Engineer: A tyrosine on one of the target's helices sits among the loops of our nanobody. The target is a bacterial BON domain-containing protein.

Target sequence: MYTAALAAPVEARNSSVPADEDLENLQIRLEAVLGSYVREIRLLRRQDGLVLQGRARSFYAKQLAQTVLRRLCEAPVIANEIEVH

Starting nanobody: QVQLQESGGGLVQPGGSLRLSCAASGLTSKNYAMSWYRQAPGKERELVATTFTVLSATQYADSVKGRFTISRDNAKNTVSLQMNSLKPEDTAVYYCNLGILSYDEPPEYWGQGTQVTVSS

The two are predicted to dock like this:
Amino acid sequence: MYTAALAAPVEARNSSVPADEDLENLQIRLEAVLGSYVREIRLLRRQDGLVLQGRARSFYAKQLAQTVLRRLCEAPVIANEIEVH
Amino acid sequence: QVQLQESGGGLVQPGGSLRLSCAASGLTSKNYAMSWYRQAPGKERELVATTFTVLSATQYADSVKGRFTISRDNAKNTVSLQMNSLKPEDTAVYYCNLGILSYDEPPEYWGQGTQVTVSS
Repeated sequence: MYTAALAAPVEARNSSVPADEDLENLQIRLEAVLGSYVREIRLLRRQDGLVLQGRARSFYAKQLAQTVLRRLCEAPVIANEIEVH
Repeated sequence: QVQLQESGGGLVQPGGSLRLSCAASGLTSKNYAMSWYRQAPGKERELVATTFTVLSATQYADSVKGRFTISRDNAKNTVSLQMNSLKPEDTAVYYCNLGILSYDEPPEYWGQGTQVTVSS
């Protein structure tokens, strides 16, 4: 009896946004936490991570937004494009 | 009318420790950040450490990671900076800063500063 053994499946290491939680759901969660501090919050997906956008009145609010996103999502934050005015 | 009062500065030998405290009075907002900045003579003011009421998040300057610890007393609106393994380059005036996180409110307040001198 012979078993044709194909190569074992290559395990892909996926550090991007989880498949079951899309950007839209994540953005809703961000708005719920951050909406009093940052306006016009947007998340953009890129192949190697997330880009965070919005408007803030302080550097503190900009930094807080990135911190919150990192706690909610394991995908890398590759840019913080929140504008401080 | 938020007012910030720093304490705990002084003279210490290299390798020693100090603990700074900053108490906020007149604070009505629940959502804020408190930071320590420092300014050495002839240099620009630089951020040392920040703590946020939101998630109790913290951040540190690379130059102080592993040596300094920021903490906040929720009941007293007081932030502390534990400074260990002090070096001469840590010599500066240390300022407490409080930043209101709300988009619609005035953004921040400063303390008067406390001197830290690390001298061989």

How do they meet?

Analyst: That tyrosine is the target's Tyr60. The site continues along helical Leu64, Thr67, Val68 and Arg71, and takes in loops bearing Tyr37, Arg39 and Arg57. Every structure and outcome here is a model's prediction, untested by experiment. Numbering is sequential along each chain, with no antibody scheme. Mutations are always in the binder, and the residues they touch are the target's. The best design so far is our reference.

Engineer: Binder Ala57 in CDR2 grazes Thr67 and Arg71. In CDR3, Ser102 brushes Ser36 and Tyr37, while Tyr103 pairs backbones with Ser36 and lies against Tyr37, Arg39, Ala56 and Arg57. Would you keep or drop the A57L, S102D, Y103L variant?

Analyst: Keep it as the reference; predicted binding improves. Leu57 packs against Thr67, Val68 and Arg71, and Asp102 against Tyr37. Leu103 makes little contact, but binder Asp104 gains a salt bridge to Arg57. Better coverage of the helix may outweigh the lost tyrosine, though no mutation is isolated.

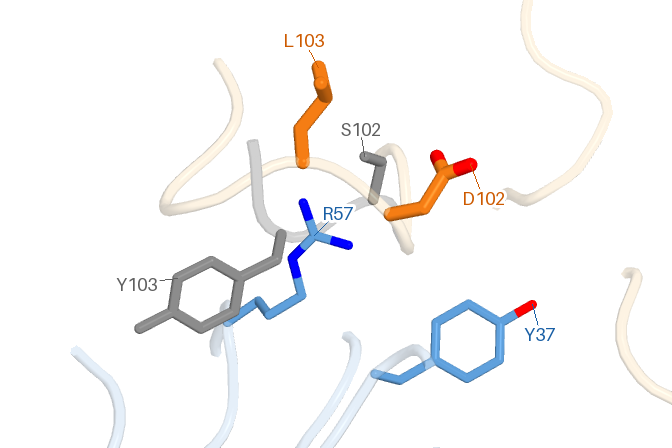
Y103L and S102D near target Tyr37 and Arg57, with old side chains gray, new ones orange and target residues blue. Throughout, dashed lines are the polar contacts of just the one model drawn; the discussion ignores those that don't recur across predictions.

Engineer: I'm thinking about L98V with G99R, where both CDR3 residues only skim Tyr60. Worth it?

Analyst: Probably not; binding is predicted to fall sharply, and no reliable pose emerges. Replacing glycine with a long, charged side chain could crowd Tyr60 or strain the loop.

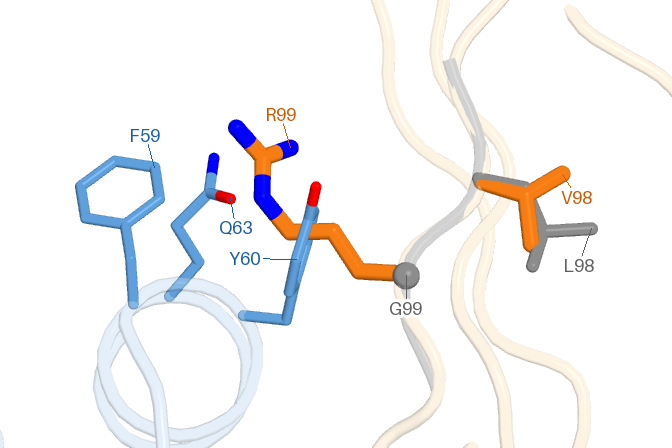
G99R and L98V beside target Phe59, Tyr60 and Gln63.

Engineer: Binder Val54 rests on Tyr37 and Leu64, Leu98 grazes Tyr60, and Asp104 forms a salt bridge with Arg57. How does V54W, L98M, D104Y compare with the reference in affinity?

Analyst: It is predicted to fall short. The binder docks differently, with Trp54 on Val68 and Arg71, Met98 lacking a steady partner, and Tyr104 just reaching Arg29. Tryptophan may be too large for valine's place, and the salt bridge is gone.

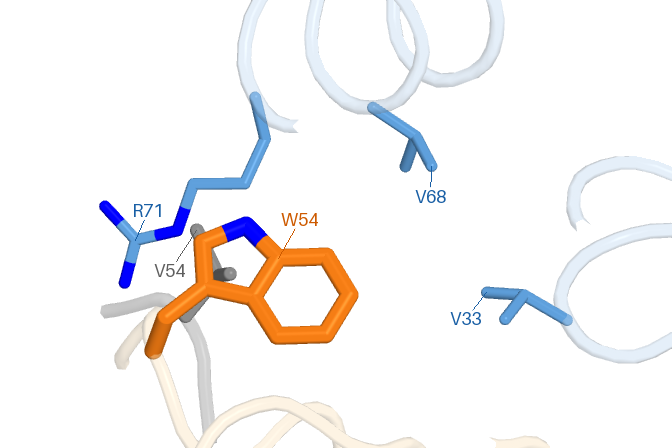
V54W with target Val33, Val68 and Arg71.

Engineer: Binder Phe52 contacts Gln63, Leu64 and Thr67, Ile100 brushes Ser58, and Leu101 nestles against Tyr37, Tyr60 and Leu64. Explain what F52W, I100F and L101G do to binding.

Analyst: They severely impair predicted binding, leaving no credible pose. Glycine removes a hydrophobic side chain from the middle of the site, and the larger rings may fit poorly.

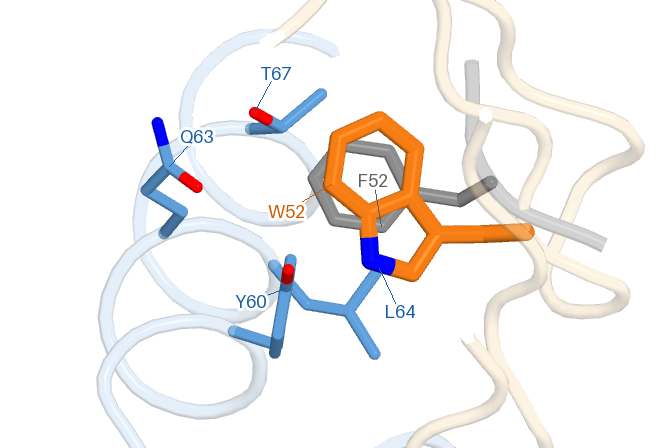
F52W near target Tyr60, Gln63, Leu64 and Thr67.

Engineer: Binder Leu103 hardly reaches Arg57 and Ser58, and Pro106 sits on Ser58 and Tyr60. In what direction, if any, would L103Y with P106S move binding?

Analyst: Upward, by prediction, so this becomes the reference. The pose shifts, and Ser106 lies against Arg57. The restored Tyr103 makes backbone hydrogen bonds with Ser36 and Arg57 and packs among Tyr37, Arg39, Arg55, Ala56 and Arg57. Binder Ser35 also regains a hydrogen bond to Tyr60. A broad aromatic ring plausibly suits these arginine-rich loops, though the serine may contribute.

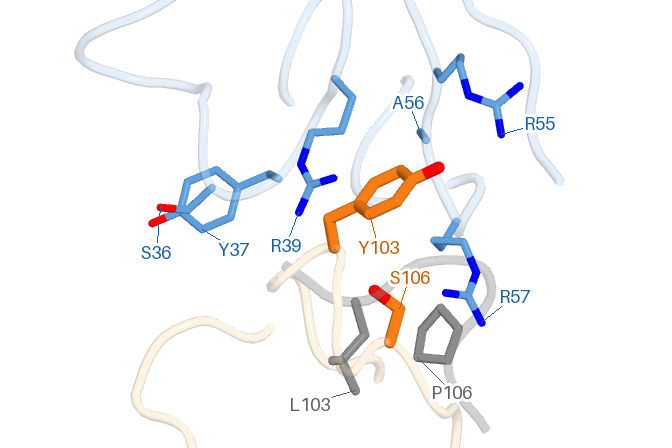
L103Y and P106S with target Ser36, Tyr37, Arg39 and Arg57.

Engineer: Binder Asn31 in CDR1 hydrogen-bonds to Tyr37, Val54 touches Tyr37 and Leu64, and Ser106 touches Arg57. Keep or drop N31D, V54I, S106N?

Analyst: Drop it; predicted binding suffers badly. Each new residue keeps the old partners, and Asn106 adds Ser58. Binder Thr50 and Phe52 lose their packing on Tyr60, which may matter, but the contacts hardly explain so large a fall.

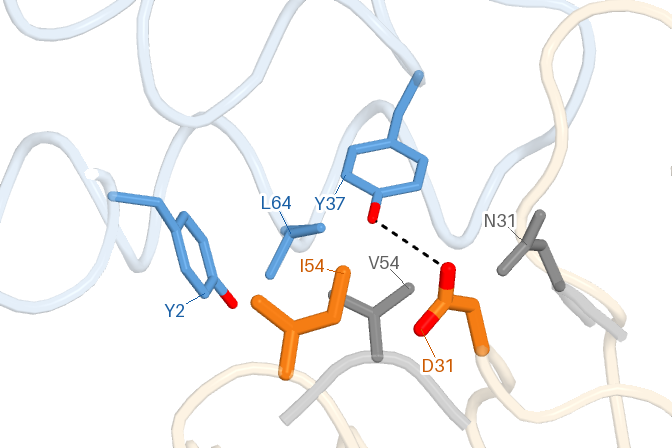
V54I and N31D with target Tyr2, Tyr37 and Leu64.

Engineer: Binder Leu57 leans on Thr67 and Arg71, Leu101 meets Tyr37, Tyr60, Ala61 and Leu64, and Asp102 skims Ser36 and Tyr37. Are L57T, L101F and D102T worth making?

Analyst: Probably not; a steep loss of binding is predicted, with no trustworthy pose. Threonine offers the helix less hydrophobic surface, and phenylalanine may overfill the space around Leu101.

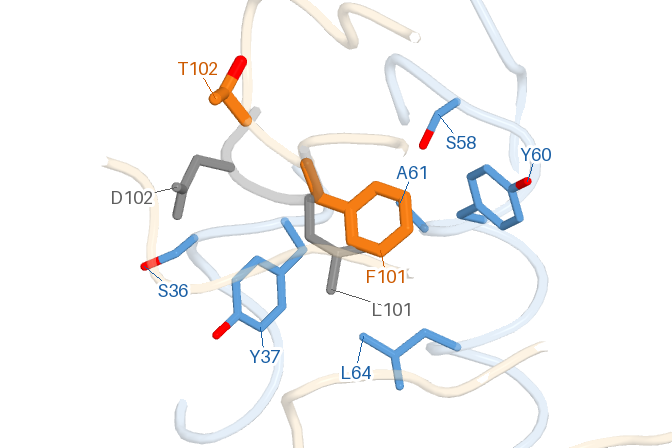
L101F and D102T near target Ser36, Tyr37, Tyr60 and Leu64.

Engineer: Take that same Leu101, along with Tyr103, which spans the target's loops from Ser36 to Arg57. How does L101I with Y103L compare?

Analyst: Its predicted affinity is below the reference's. Ile101 retains leucine's partners. Leu103 packs along Ser36 through Arg39, but loses the backbone hydrogen bonds and the reach to Arg57. That points toward the missing tyrosine, although isoleucine's different branching could also cost something.

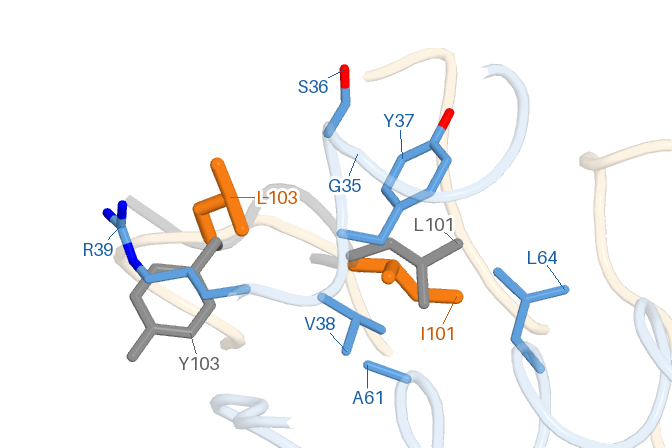
Y103L and L101I with target Ser36, Tyr37, Arg39 and Leu64.

Engineer: Binder Val54 and Leu101 both press on Tyr37 and Leu64. What does V54Y with L101W do to binding?

Analyst: It greatly weakens predicted binding, and the model cannot place the binder with confidence. Two large rings probably compete for room that compact aliphatic side chains already fill.

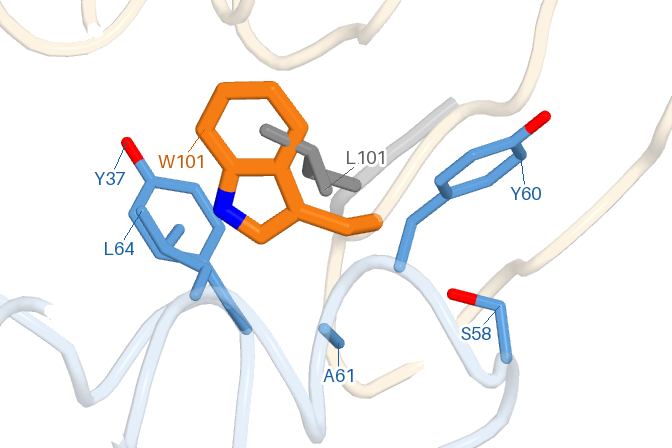
L101W near target Tyr37, Tyr60, Ala61 and Leu64.

Engineer: In CDR2, Thr50 packs against Tyr60, and Leu55 only grazes Val68. Which way would T50M with L55S move binding?

Analyst: Far downward, the prediction says, with no dependable pose. Since Leu55 contributes little contact, I suspect the longer methionine crowds Tyr60, but the pair is not separated.

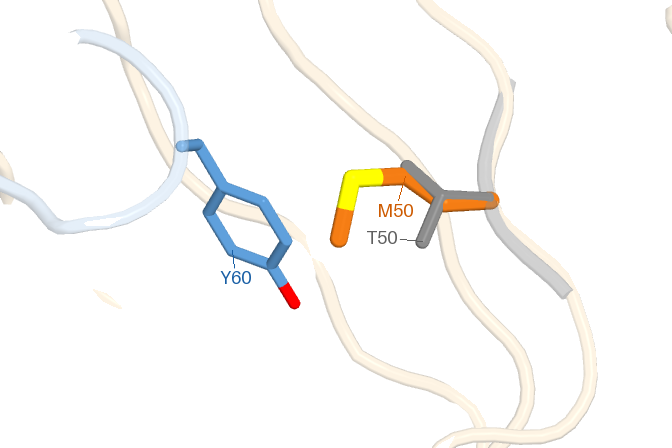
T50M beside target Tyr60.

Engineer: Binder Leu55 still just brushes Val68, and Pro107 in CDR3 has no steady partner. Would you keep or drop L55G with P107E?

Analyst: Keep it; predicted binding improves, and it is the new reference. The backbone of Gly55 hydrogen-bonds to Arg71, while Glu107 makes no lasting contact. Glycine's flexibility may help the loop present its backbone. Glutamate might instead help by freeing CDR3 or complementing the site's positive charge from a distance.

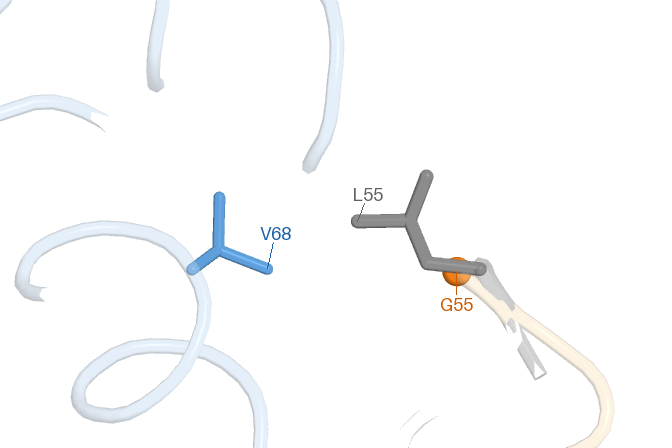
L55G near target Val68.

Engineer: Binder Leu98 skims Tyr60, and Ser106 touches Arg57. Tyr103 holds the target's loops, now with a hydrogen bond to Arg55. Is L98F, Y103Q, S106R worth it?

Analyst: Probably not; binding is expected to fall. In a different pose, Phe98 has no stable contact, Gln103 scarcely reaches Gln63 and Thr67, and Arg106 lands on Tyr2. Losing the ring and bringing a positive charge toward Arg57 could both displace CDR3.

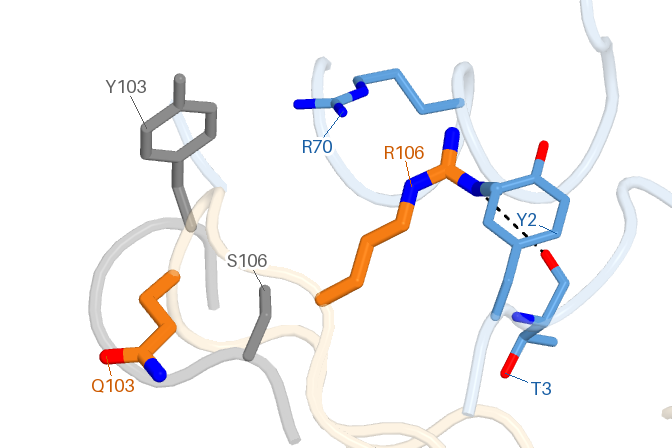
Y103Q and S106R with target Tyr2, Thr3 and Arg70.

Engineer: Binder Leu57 packs on Thr67 and Arg71, and Asn97 in CDR3 hydrogen-bonds to Tyr60. How does L57Y with N97Y compare with the reference?

Analyst: It falls far short in predicted affinity. Tyr57 covers more helix, adding Leu64 and Val68, but the bond from Gly55 to Arg71 disappears. Tyr97 touches Tyr60 without hydrogen-bonding to it. Extra surface apparently fails to repay the lost polar contacts.

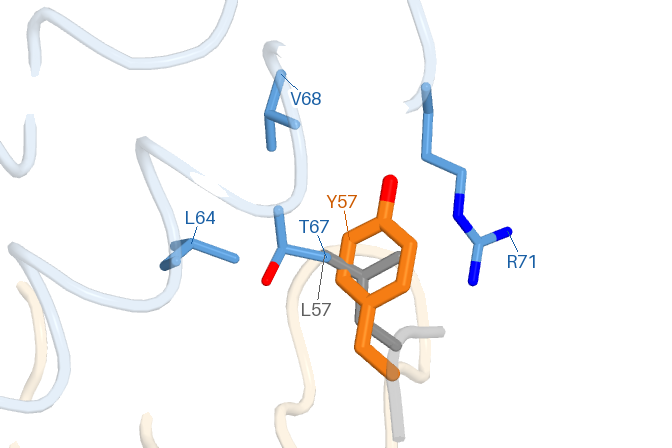
L57Y with target Leu64, Thr67, Val68 and Arg71.

Engineer: Binder Asn31 rests against Tyr37, and Ser106 against Arg57. Explain what N31D with S106D does to binding.

Analyst: It impairs predicted binding, even though Asp31 hydrogen-bonds to Tyr37 and Asp106 forms a salt bridge with Arg57. The contacts don't account for this. One possibility is that stripping water from the carboxylates costs more than those bonds return.

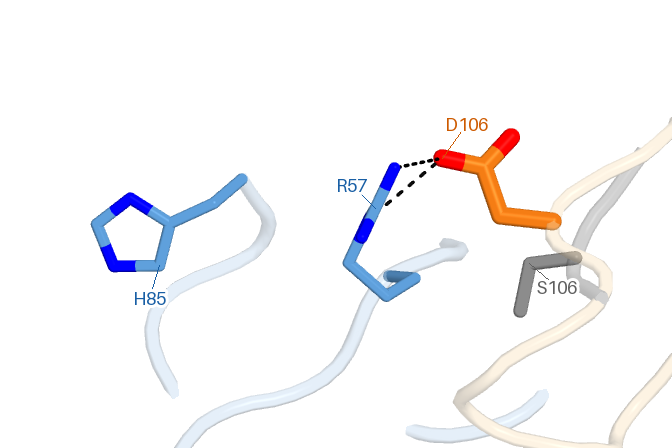
S106D with target Arg57 and His85.

Engineer: Binder Ala33 in CDR1 touches Tyr60, Leu101 lies among Tyr37, Tyr60 and Leu64, and Tyr103 grips the neighboring loops. Where would A33V, L101F and Y103N move binding?

Analyst: Steeply downward in the prediction, with no convincing pose. The variant adds bulk around Tyr60 while removing the ring that spans the loops, and either could be responsible.

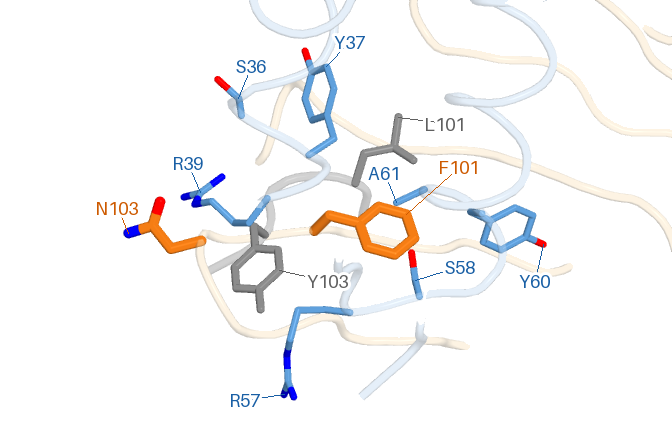
Y103N and L101F near target Tyr37, Arg39, Arg57 and Tyr60.

Engineer: Binder Ala33 sits against Tyr60, and Ile100 lightly touches Ser58. Keep or drop A33Q with I100P?

Analyst: Drop it; predicted binding suffers heavily, and no pose is reliable. Glutamine may not fit where a methyl group meets Tyr60, and proline could distort the backbone just ahead of binder Leu101.

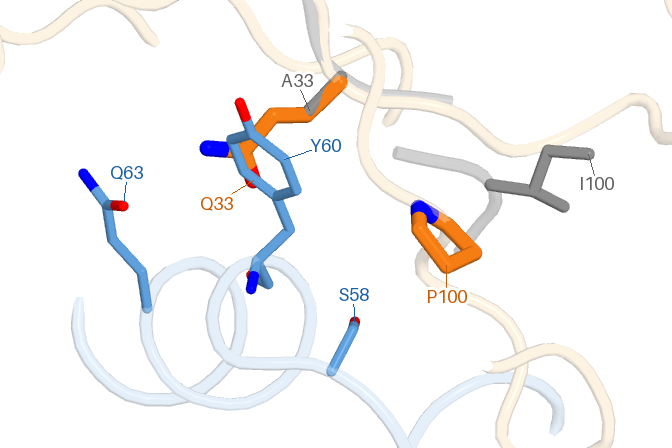
A33Q and I100P near target Ser58, Tyr60 and Gln63.

Engineer: Binder Leu57 contacts Thr67 and Arg71, Asn97 hydrogen-bonds to Tyr60, and Leu101 packs on Tyr37, Tyr60 and Leu64. Is L57Q, N97D, L101F worth it?

Analyst: Probably not; a large drop in binding is predicted. The binder adopts another pose, with Gln57 hydrogen-bonded to Arg29, Asp97 salt-bridged to Arg71, and Phe101 on Leu64 and Val68, its backbone bonded to Tyr37. None of them holds Tyr60, which the new contacts seem unable to make up for.

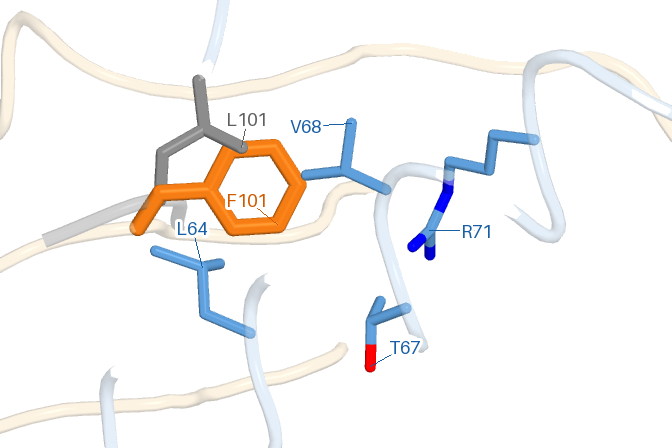
L101F with target Leu64, Thr67, Val68 and Arg71.

Engineer: Which design comes out best overall?

Analyst: The one carrying L55G, A57L, S102D, P106S and P107E, with its original Tyr103 restored. It is predicted to bind far better than the start, with moderate confidence in the modelled interface.

Final nanobody: QVQLQESGGGLVQPGGSLRLSCAASGLTSKNYAMSWYRQAPGKERELVATTFTVGSLTQYADSVKGRFTISRDNAKNTVSLQMNSLKPEDTAVYYCNLGILDYDESEEYWGQGTQVTVSS

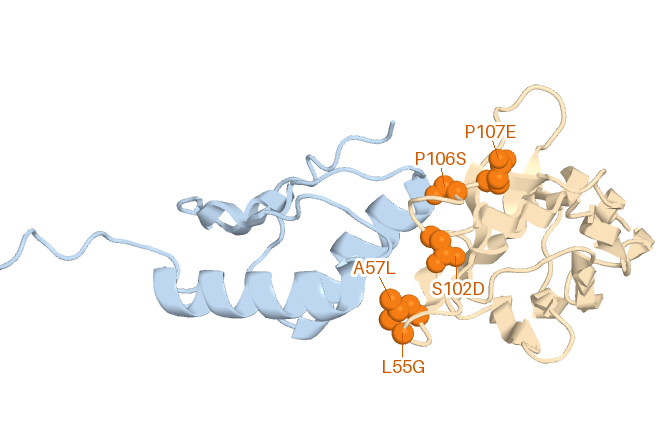
The whole final complex, with the target pale blue, the binder pale orange and side chains that differ from the start as orange spheres.

Engineer: What does this target want from a binder?

Analyst: The predictions favor a close fit around target Tyr60: small Ala33 and Thr50 for packing, Ser35 and Asn97 for hydrogen bonds, and aromatic Phe52 alongside. They favor aliphatic Val54 and Leu101 against target Tyr37 and Leu64. Along the helix, binder Leu57 supplies hydrophobic packing, Gln59 hydrogen-bonds to Thr67, and Gly55 offers its backbone to Arg71. The target's loops suit binder Tyr103, with its ring and backbone pairing, Asp104 opposite Arg39, and a small serine at 106.

They disfavor extra bulk at binder positions 33, 50, 54 and 97, aromatics or glycine at 101, and trading away Tyr103. Added charge pairs alone are no assurance of a gain. Because the mutations come in groups, these preferences are inferences about each position.